Reviewing a minibinder for Brucella suis orotate phosphoribosyltransferase

The target was orotate phosphoribosyltransferase from Brucella suis: MNTDDVLAVFREAGAILEGHFILTSGLRSPVFLQKARVFMHADKTEKLCKALAEKIRAADLGPIDYVVGPAIGGLIPSYETSRHLGVPSVWVERENGVFRLRRFDVPKGARVVIVEDIVTTGLSIRETIDCMKDLGIEVVAAACIVDRSAGKADVGTRLISLAEYEVPAYPADKLPPELAAIPAVKPGSRNI

The starting binder was a helical design of 63 residues: SMLEKFRKMKERLKGMSPEELAKNARKLGAEGIELADKADPKDRRQILREIAELMLDVHDEVN

This is the structural model for those sequences.
Amino acid sequence: MNTDDVLAVFREAGAILEGHFILTSGLRSPVFLQKARVFMHADKTEKLCKALAEKIRAADLGPIDYVVGPAIGGLIPSYETSRHLGVPSVWVERENGVFRLRRFDVPKGARVVIVEDIVTTGLSIRETIDCMKDLGIEVVAAACIVDRSAGKADVGTRLISLAEYEVPAYPADKLPPELAAIPAVKPGSRNI
Amino acid sequence: SMLEKFRKMKERLKGMSPEELAKNARKLGAEGIELADKADPKDRRQILREIAELMLDVHDEVN
Repeated sequence: MNTDDVLAVFREAGAILEGHFILTSGLRSPVFLQKARVFMHADKTEKLCKALAEKIRAADLGPIDYVVGPAIGGLIPSYETSRHLGVPSVWVERENGVFRLRRFDVPKGARVVIVEDIVTTGLSIRETIDCMKDLGIEVVAAACIVDRSAGKADVGTRLISLAEYEVPAYPADKLPPELAAIPAVKPGSRNI
Repeated sequence: SMLEKFRKMKERLKGMSPEELAKNARKLGAEGIELADKADPKDRRQILREIAELMLDVHDEVN
């Protein structure tokens, strides 16, 4: 499964929105990824995570004891990927802004792969690695369904991505003409 | 009003790097709760909704 195959799954789910989106930073983007629209479908989730698990095995990382998912975006992909690897999955969740493995006891010295849905800057994976280090857990790699950074994100370890899909962002005063012609909206219209 | 105060506070996030955005959005959320506690019921509900939206939007942007 290559990048184009992954993007076809996302398009089929209606997870790739095109328009003019205003980001919290003030940057403007022609594309917004609604990843939840993919992961609400068990058949699409299975297809993607099976392919990711195959790529993880091909990386020859040695024994993997657990898959670790950063909440919330990583919960579904990490669980499904662990099913195809034949290992248990656990998750980290923020408590007072800091990731914690609050619900699980993972033995010190365990070898884990972190699985995320989408990597933008790698921040969540880096913070998950910090949490694992504090617990004496070895992170052997990270993995994601979509790397939006085109390989530029530093996640703090090896990153195994199923697809690379760079999503451009522009300063509001330097918009391409075709983007400037589209009315700007906030993405994910959670107000209805 | 407390709602206007919160909305002005959100403008501070413009131009921040991803790490700064994540840290300052969490701090701003905590400050917004304090403003909501002082607001009338209509403004309180709106501030809390805008805090929730901010947390989700920032997470999607910086993850």

The site included the target's loop at Thr24 and Ser25, strand residues Val31 to Leu33, and the stretch from Glu116 to Arg126. The binder met it mainly with the end of its third helix, supported by residues around the junction of its first two helices. All structures and binding effects here were model predictions, and experiments might show otherwise.

The first round changed binder Lys14 to Trp, which, per the model, probably left recognition of the target intact. This loop lysine had grazed target Thr24 and Ser25, while the indole rested against target Gly26. The new contact brought no evident benefit, and Lys14 stayed.

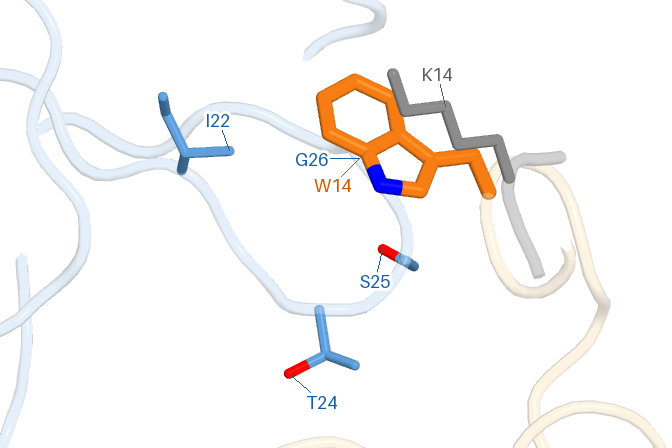
Lys14 to Trp beside target Ile22, Thr24, Ser25 and Gly26, with the old side chain gray, the new one orange and target residues blue. Throughout, dashed lines are the polar contacts of just the one model drawn; the text follows the consensus of the predictions, so the two can differ.

Ile33 to Asp, in the binder's second helix, was classed as enhancing predicted affinity and became the running best. Neither side chain kept in touch with the target, and binder Leu56, Asp57 and Asp60 lost their contacts with target Arg190. The contacts did not explain the gain.

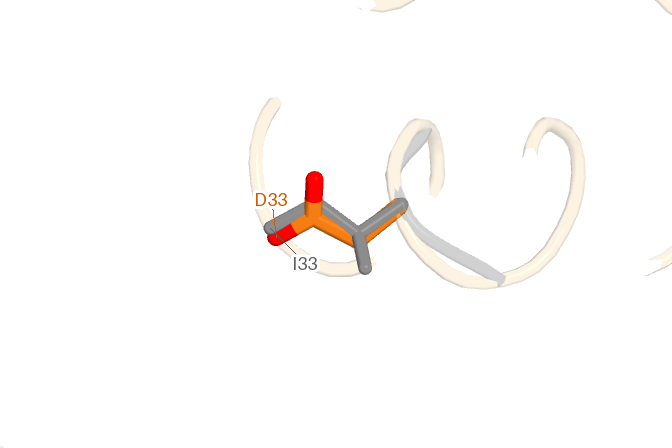
Ile33 to Asp, with the old binder laid onto the new pose and no target residue near enough to draw.

Benchmarked against the running best, a variant with Glu19 to Tyr and Gln46 to Glu ranked lower for predicted binding and was dropped. Binder residue 19 exchanged a salt bridge with target Arg126 for contact with target Thr121, while residue 46 stayed clear of the target. Binder Leu13 also left target Thr24. Losing the charge pair may have mattered, but neither substitution was tested alone.

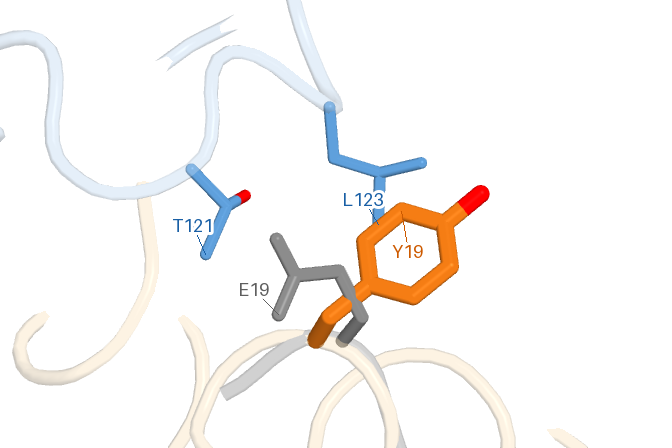
Glu19 to Tyr near target Thr121 and Leu123, with the old binder laid onto the new pose.

Following Asp57 to Glu and Glu61 to Gln, both in the third helix, the binder was expected to bind far less tightly. The model could not place this variant reliably, and it was discarded. Binder Asp57 had only brushed target Thr24 and Phe32, but Glu61 had lain against target Leu23 and Ser25, hydrogen bonding to the Thr24 and Ser25 backbone and the Ser25 side chain. A carboxylate suits such a cluster of donors better than a neutral amide, making residue 61 the likelier, though unproven, cause.

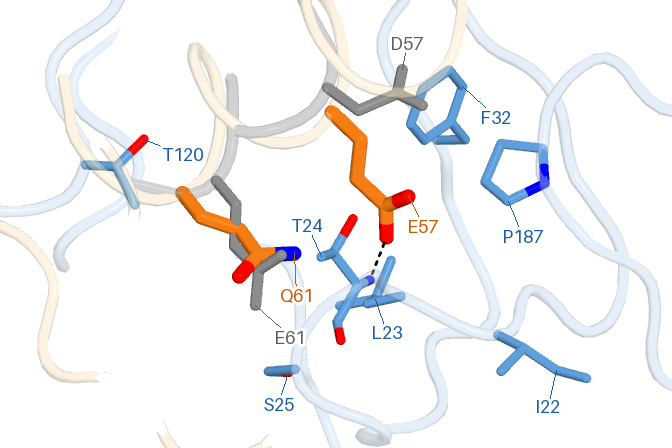
Glu61 to Gln and Asp57 to Glu, with target Leu23, Thr24, Ser25 and Phe32 among the residues drawn.

With Asp60 to Trp, predicted binding went up sharply, giving a new running best. The aspartate had formed a salt bridge with target Lys35. The tryptophan instead nestled among target Phe32, Leu33, Ile118, Arg148 and Val167, kept the backbone hydrogen bond to Thr120 and added one to Arg148. Binder His59 also gained a hydrogen bond to target Asp117, although Asn63 lost some backbone bonds. Burying a large ring in this mostly nonpolar pocket apparently outweighed the charge pair.

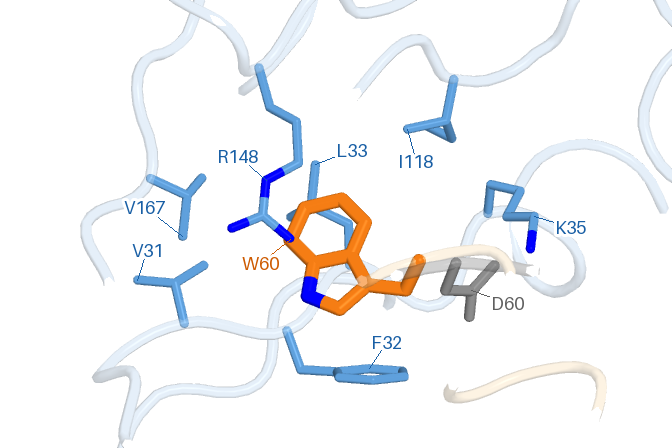
Asp60 to Trp among target Val31, Phe32, Leu33, Lys35, Ile118, Arg148 and Val167.

The affinity of a variant with Met16 to Arg and Glu61 to Asp was estimated to be far lower than that of the running best, and it was set aside without a dependable pose. Binder Met16 had only skimmed target Ser25. Aspartate kept the charge of Glu61 but was a carbon shorter, so it may have fallen short of the target's Thr24 and Ser25 loop. The new arginine could also have contributed.

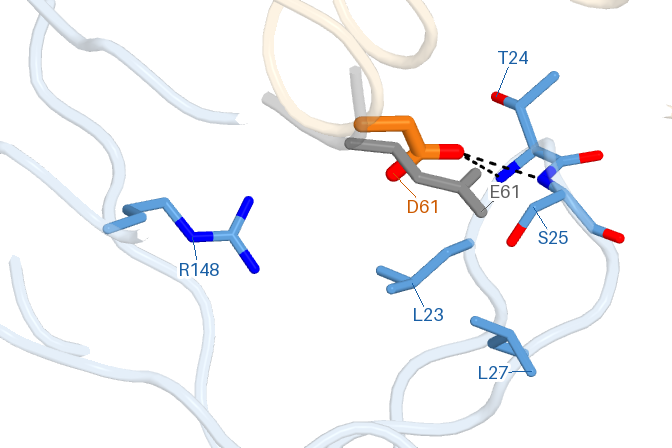
Glu61 to Asp beside target Leu23, Thr24, Ser25, Leu27 and Arg148.

Per the model, Leu28 to Ile probably impaired recognition, so the leucine stayed. This second-helix position had no lasting target contact in either form, and binder His59 and Asn63 actually gained contact with target Ile118. The interface offered no explanation, though a beta-branched side chain may have suited the helix less well.

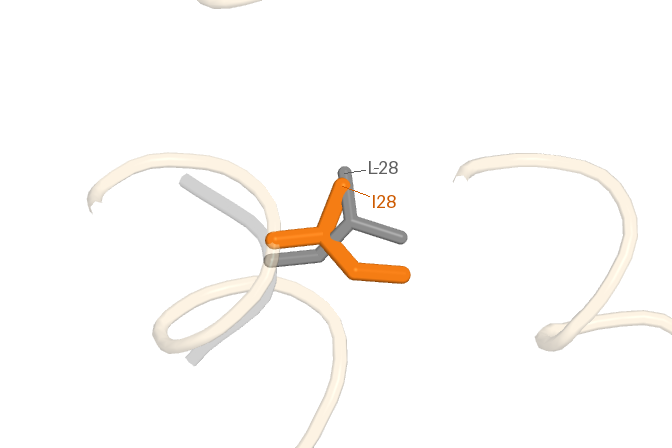
Leu28 to Ile, with no target residue close enough to show.

Leu13 to Ile together with Asn63 to Thr was classed as strongly reducing predicted affinity and was rejected. No trustworthy complex emerged. Binder Leu13 had leaned on target Thr24. The terminal Asn63 had hydrogen bonded to target Glu116 and Ser124 and to the backbone of Ile118, Gly122 and Leu123. The shorter threonine probably could not reproduce the amide's bonds, but either substitution might have been responsible.

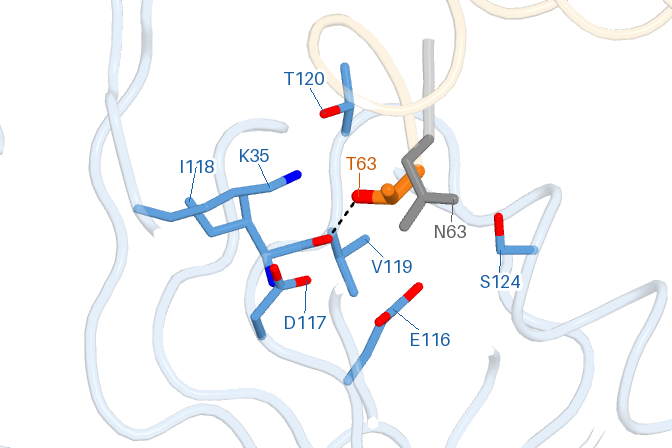
Asn63 to Thr amid target Lys35, Glu116 to Thr120, and Ser124.

Against the running best, Glu19 to Phe with Ala22 to Val ranked far lower for predicted binding and went no further. Its placement was too uncertain to read contacts from. Phenylalanine could not retain the salt bridge to target Arg126, and valine added bulk where binder Ala22 had just reached target Leu123. Both were plausible costs.

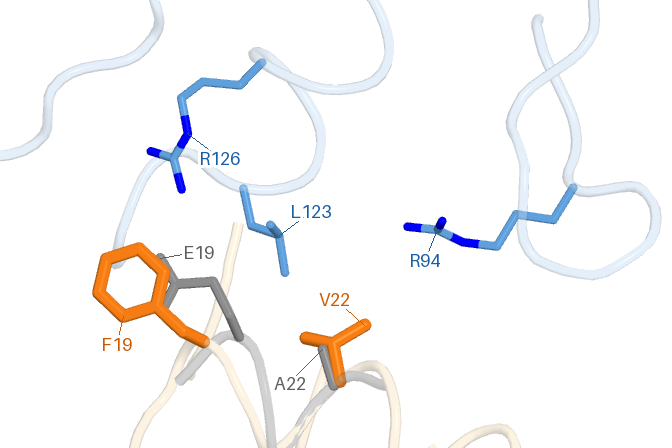
Glu19 to Phe and Ala22 to Val near target Arg94, Leu123 and Arg126, with the variant laid onto the earlier design's pose.

After Ser17 to Asp, the binder was expected to bind about as tightly as the running best, which was retained. This loop position made no persistent target contact before or after, although binder Leu21 picked up contact with target Ser25.

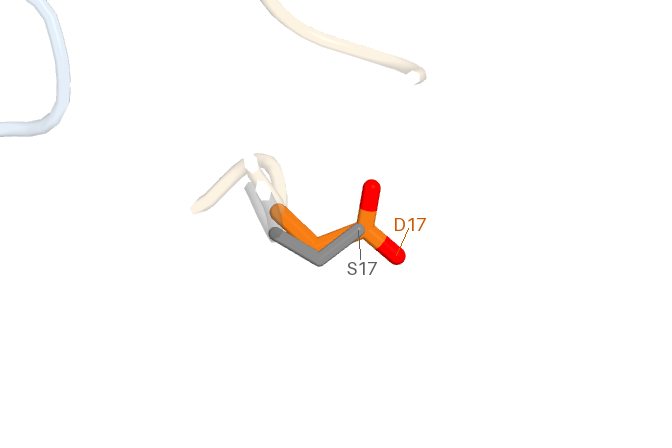
Ser17 to Asp, with no target residue within drawing range.

Predicted binding went down steeply with Gly15 to Ser and Arg26 to Ile, and neither was kept. Binder residue 15 preserved its backbone hydrogen bond to target Ser25. Isoleucine at 26 still touched target Arg94 while removing a close pairing of positive charges, which should have helped. The contacts left the loss unexplained; one possibility was that the binder's loop needed glycine's backbone freedom.

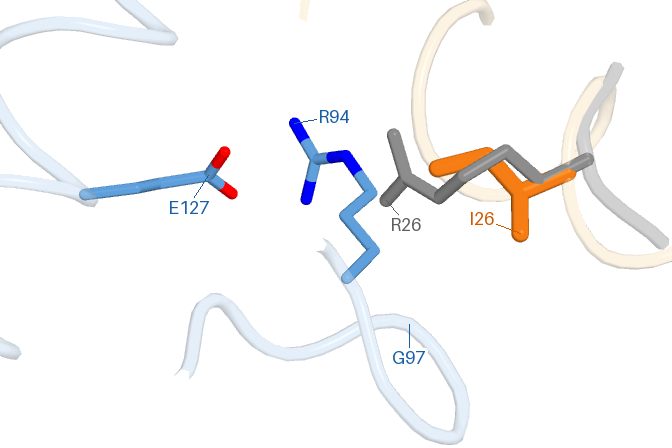
Arg26 to Ile near target Arg94, Gly97 and Glu127.

The Leu13 to Thr variant's affinity was estimated to be far below that of the running best, so Leu13 remained. Threonine still touched target Thr24 and added a hydrogen bond to its backbone, but binder His59 lost target Asp117 and binder Arg26 lost target Arg94. The larger, nonpolar leucine may have helped seat the whole binder in a way that the extra hydrogen bond could not replace.

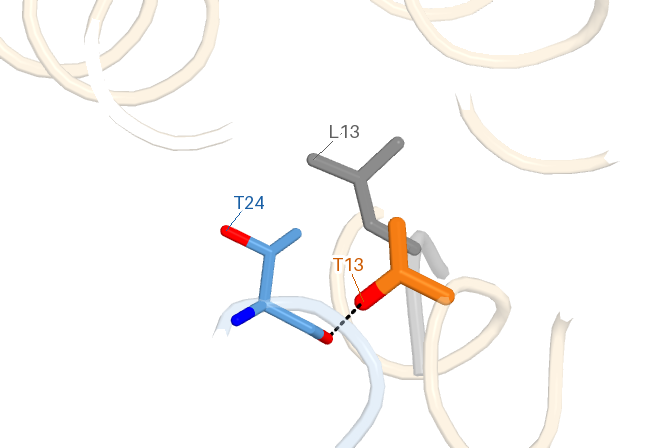
Leu13 to Thr beside target Thr24.

According to the model, Glu19 to Trp with Val62 to Ala probably impaired recognition severely, and the pair was abandoned. The tryptophan lay against target Leu123 in place of the salt bridge to Arg126, while alanine kept the backbone bond to target Thr121. Binder Pro18 lost target Thr121 and Glu61 lost its bond to the Ser25 side chain, though binder Arg26 gained a salt bridge with target Glu127. Each aromatic residue at 19 had fared poorly, but always alongside another substitution.

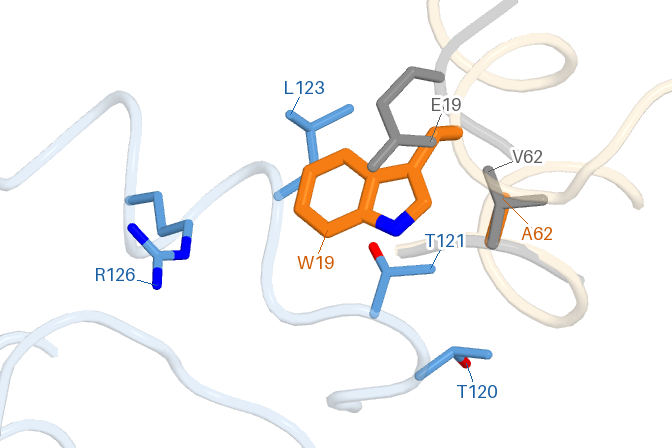
Glu19 to Trp and Val62 to Ala near target Thr120, Thr121, Leu123 and Arg126.

Glu53 to Asp was classed as neutral for predicted affinity and was not adopted at this point. The third-helix side chain went from a faint contact with target Gly188 to an equally faint one with target Ile192, consistent with a peripheral position.

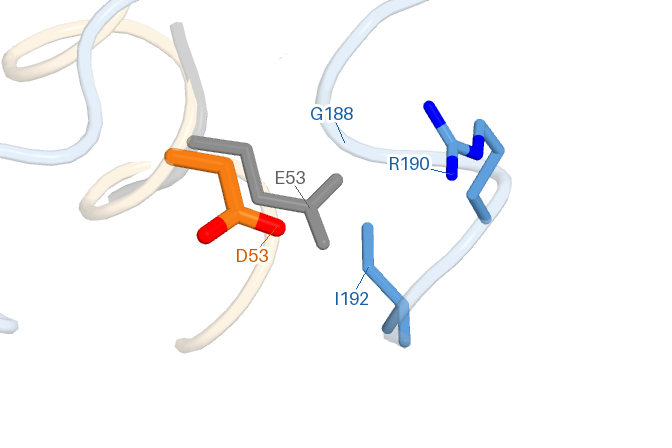
Glu53 to Asp near target Gly188, Arg190 and Ile192.

Compared with the running best, Ser17 to Asp with Leu56 to Gln ranked higher for predicted binding, and both were carried forward. Binder residue 17 remained off the target. Leu56 had grazed target Phe32 and Lys35, and the glutamine grazed Phe32 and Arg190. Since Asp17 alone had been neutral, the gain probably came from Gln56 or the combination. A polar amide may have suited this partly charged rim.

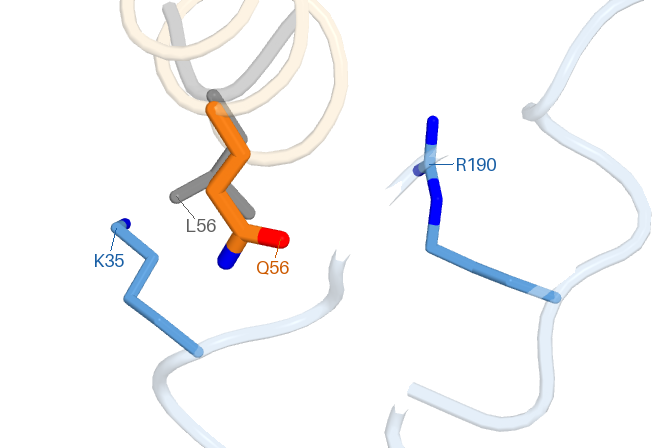
Leu56 to Gln near target Lys35 and Arg190.

Following Asp57 to Pro, the binder was expected to bind much less tightly, and the aspartate stayed. In the running best it touched target Phe32 and had regained its salt bridge with target Arg190. Proline exchanged these for contact with target Pro187, and binder Trp60 lost a hydrogen bond to the target's Val31 backbone. Proline lacks a backbone NH, so it may also have distorted the helix carrying Trp60 and Glu61.

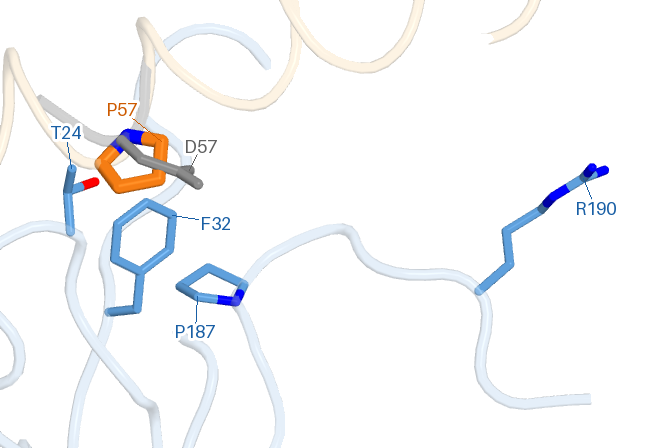
Asp57 to Pro near target Thr24, Phe32, Pro187 and Arg190.

With Lys14 to Ile and Glu53 to Asp, predicted binding went up, and this variant became the running best. Binder Ile14 brushed target Thr24 and Ser25 just as lysine had, while Asp53 withdrew from slight contacts with target Gly188, Arg190 and Ile192. The earlier neutral result for Asp53 pointed toward Ile14, but it came from a different background, and the contacts gave no clear reason.

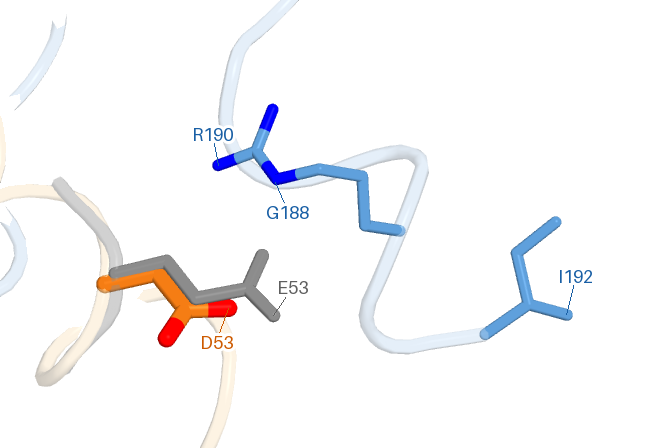
Glu53 to Asp, shown with target Gly188, Arg190 and Ile192.

The affinity of a variant with Trp60 to Asp and Val62 to Ile was estimated to be far lower than that of the running best, and it was rejected. Aspartate restored the salt bridge with target Lys35 but vacated the pocket around Phe32, and binder His59 again lacked contact with target Asp117. Ile62 kept the backbone bond to target Thr121 and added contact with Leu123. Given the earlier single substitution at 60, losing the tryptophan was probably the main cost.

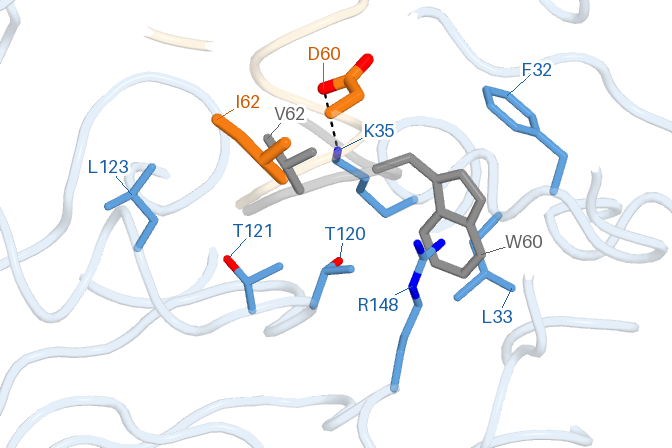
Trp60 to Asp and Val62 to Ile among target Phe32, Leu33, Lys35, Thr120, Thr121, Leu123 and Arg148.

The best design overall carried Lys14 to Ile, Ser17 to Asp, Ile33 to Asp, Glu53 to Asp, Leu56 to Gln and Asp60 to Trp. It had a confidently modelled interface and ranked far above the start for predicted binding.

Its sequence was: SMLEKFRKMKERLIGMDPEELAKNARKLGAEGDELADKADPKDRRQILREIADLMQDVHWEVN

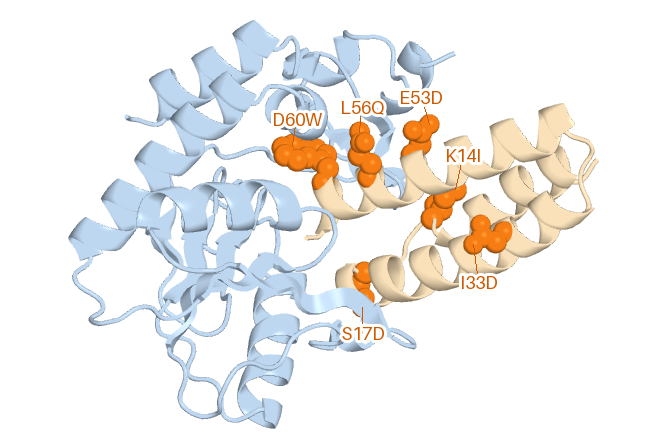
The final complex, with the target pale blue, the binder pale orange and side chains that differ from the start as orange spheres.

The predictions favored an interface carried by the binder's C-terminal end. The clearest preference was for tryptophan at 60, filling the target pocket of Phe32, Leu33, Ile118, Arg148 and Val167, with binder His59 bonding to target Asp117 alongside. They also favored a full-length glutamate at 61 for the target's Thr24 and Ser25 loop and asparagine at 63 for target Glu116 and Ser124, although those positions were changed only in pairs. Leucine at binder position 13, against target Thr24, was preferred to threonine despite the latter's extra hydrogen bond.

Peripheral binder positions 14, 17, 53 and 56 accepted change, and position 33 preferred aspartate without touching the target. The predictions argued against a small acid at 60, proline at 57 and isoleucine at 28 and, less conclusively, against aromatic residues at 19 or changing Gly15 and Arg26 together.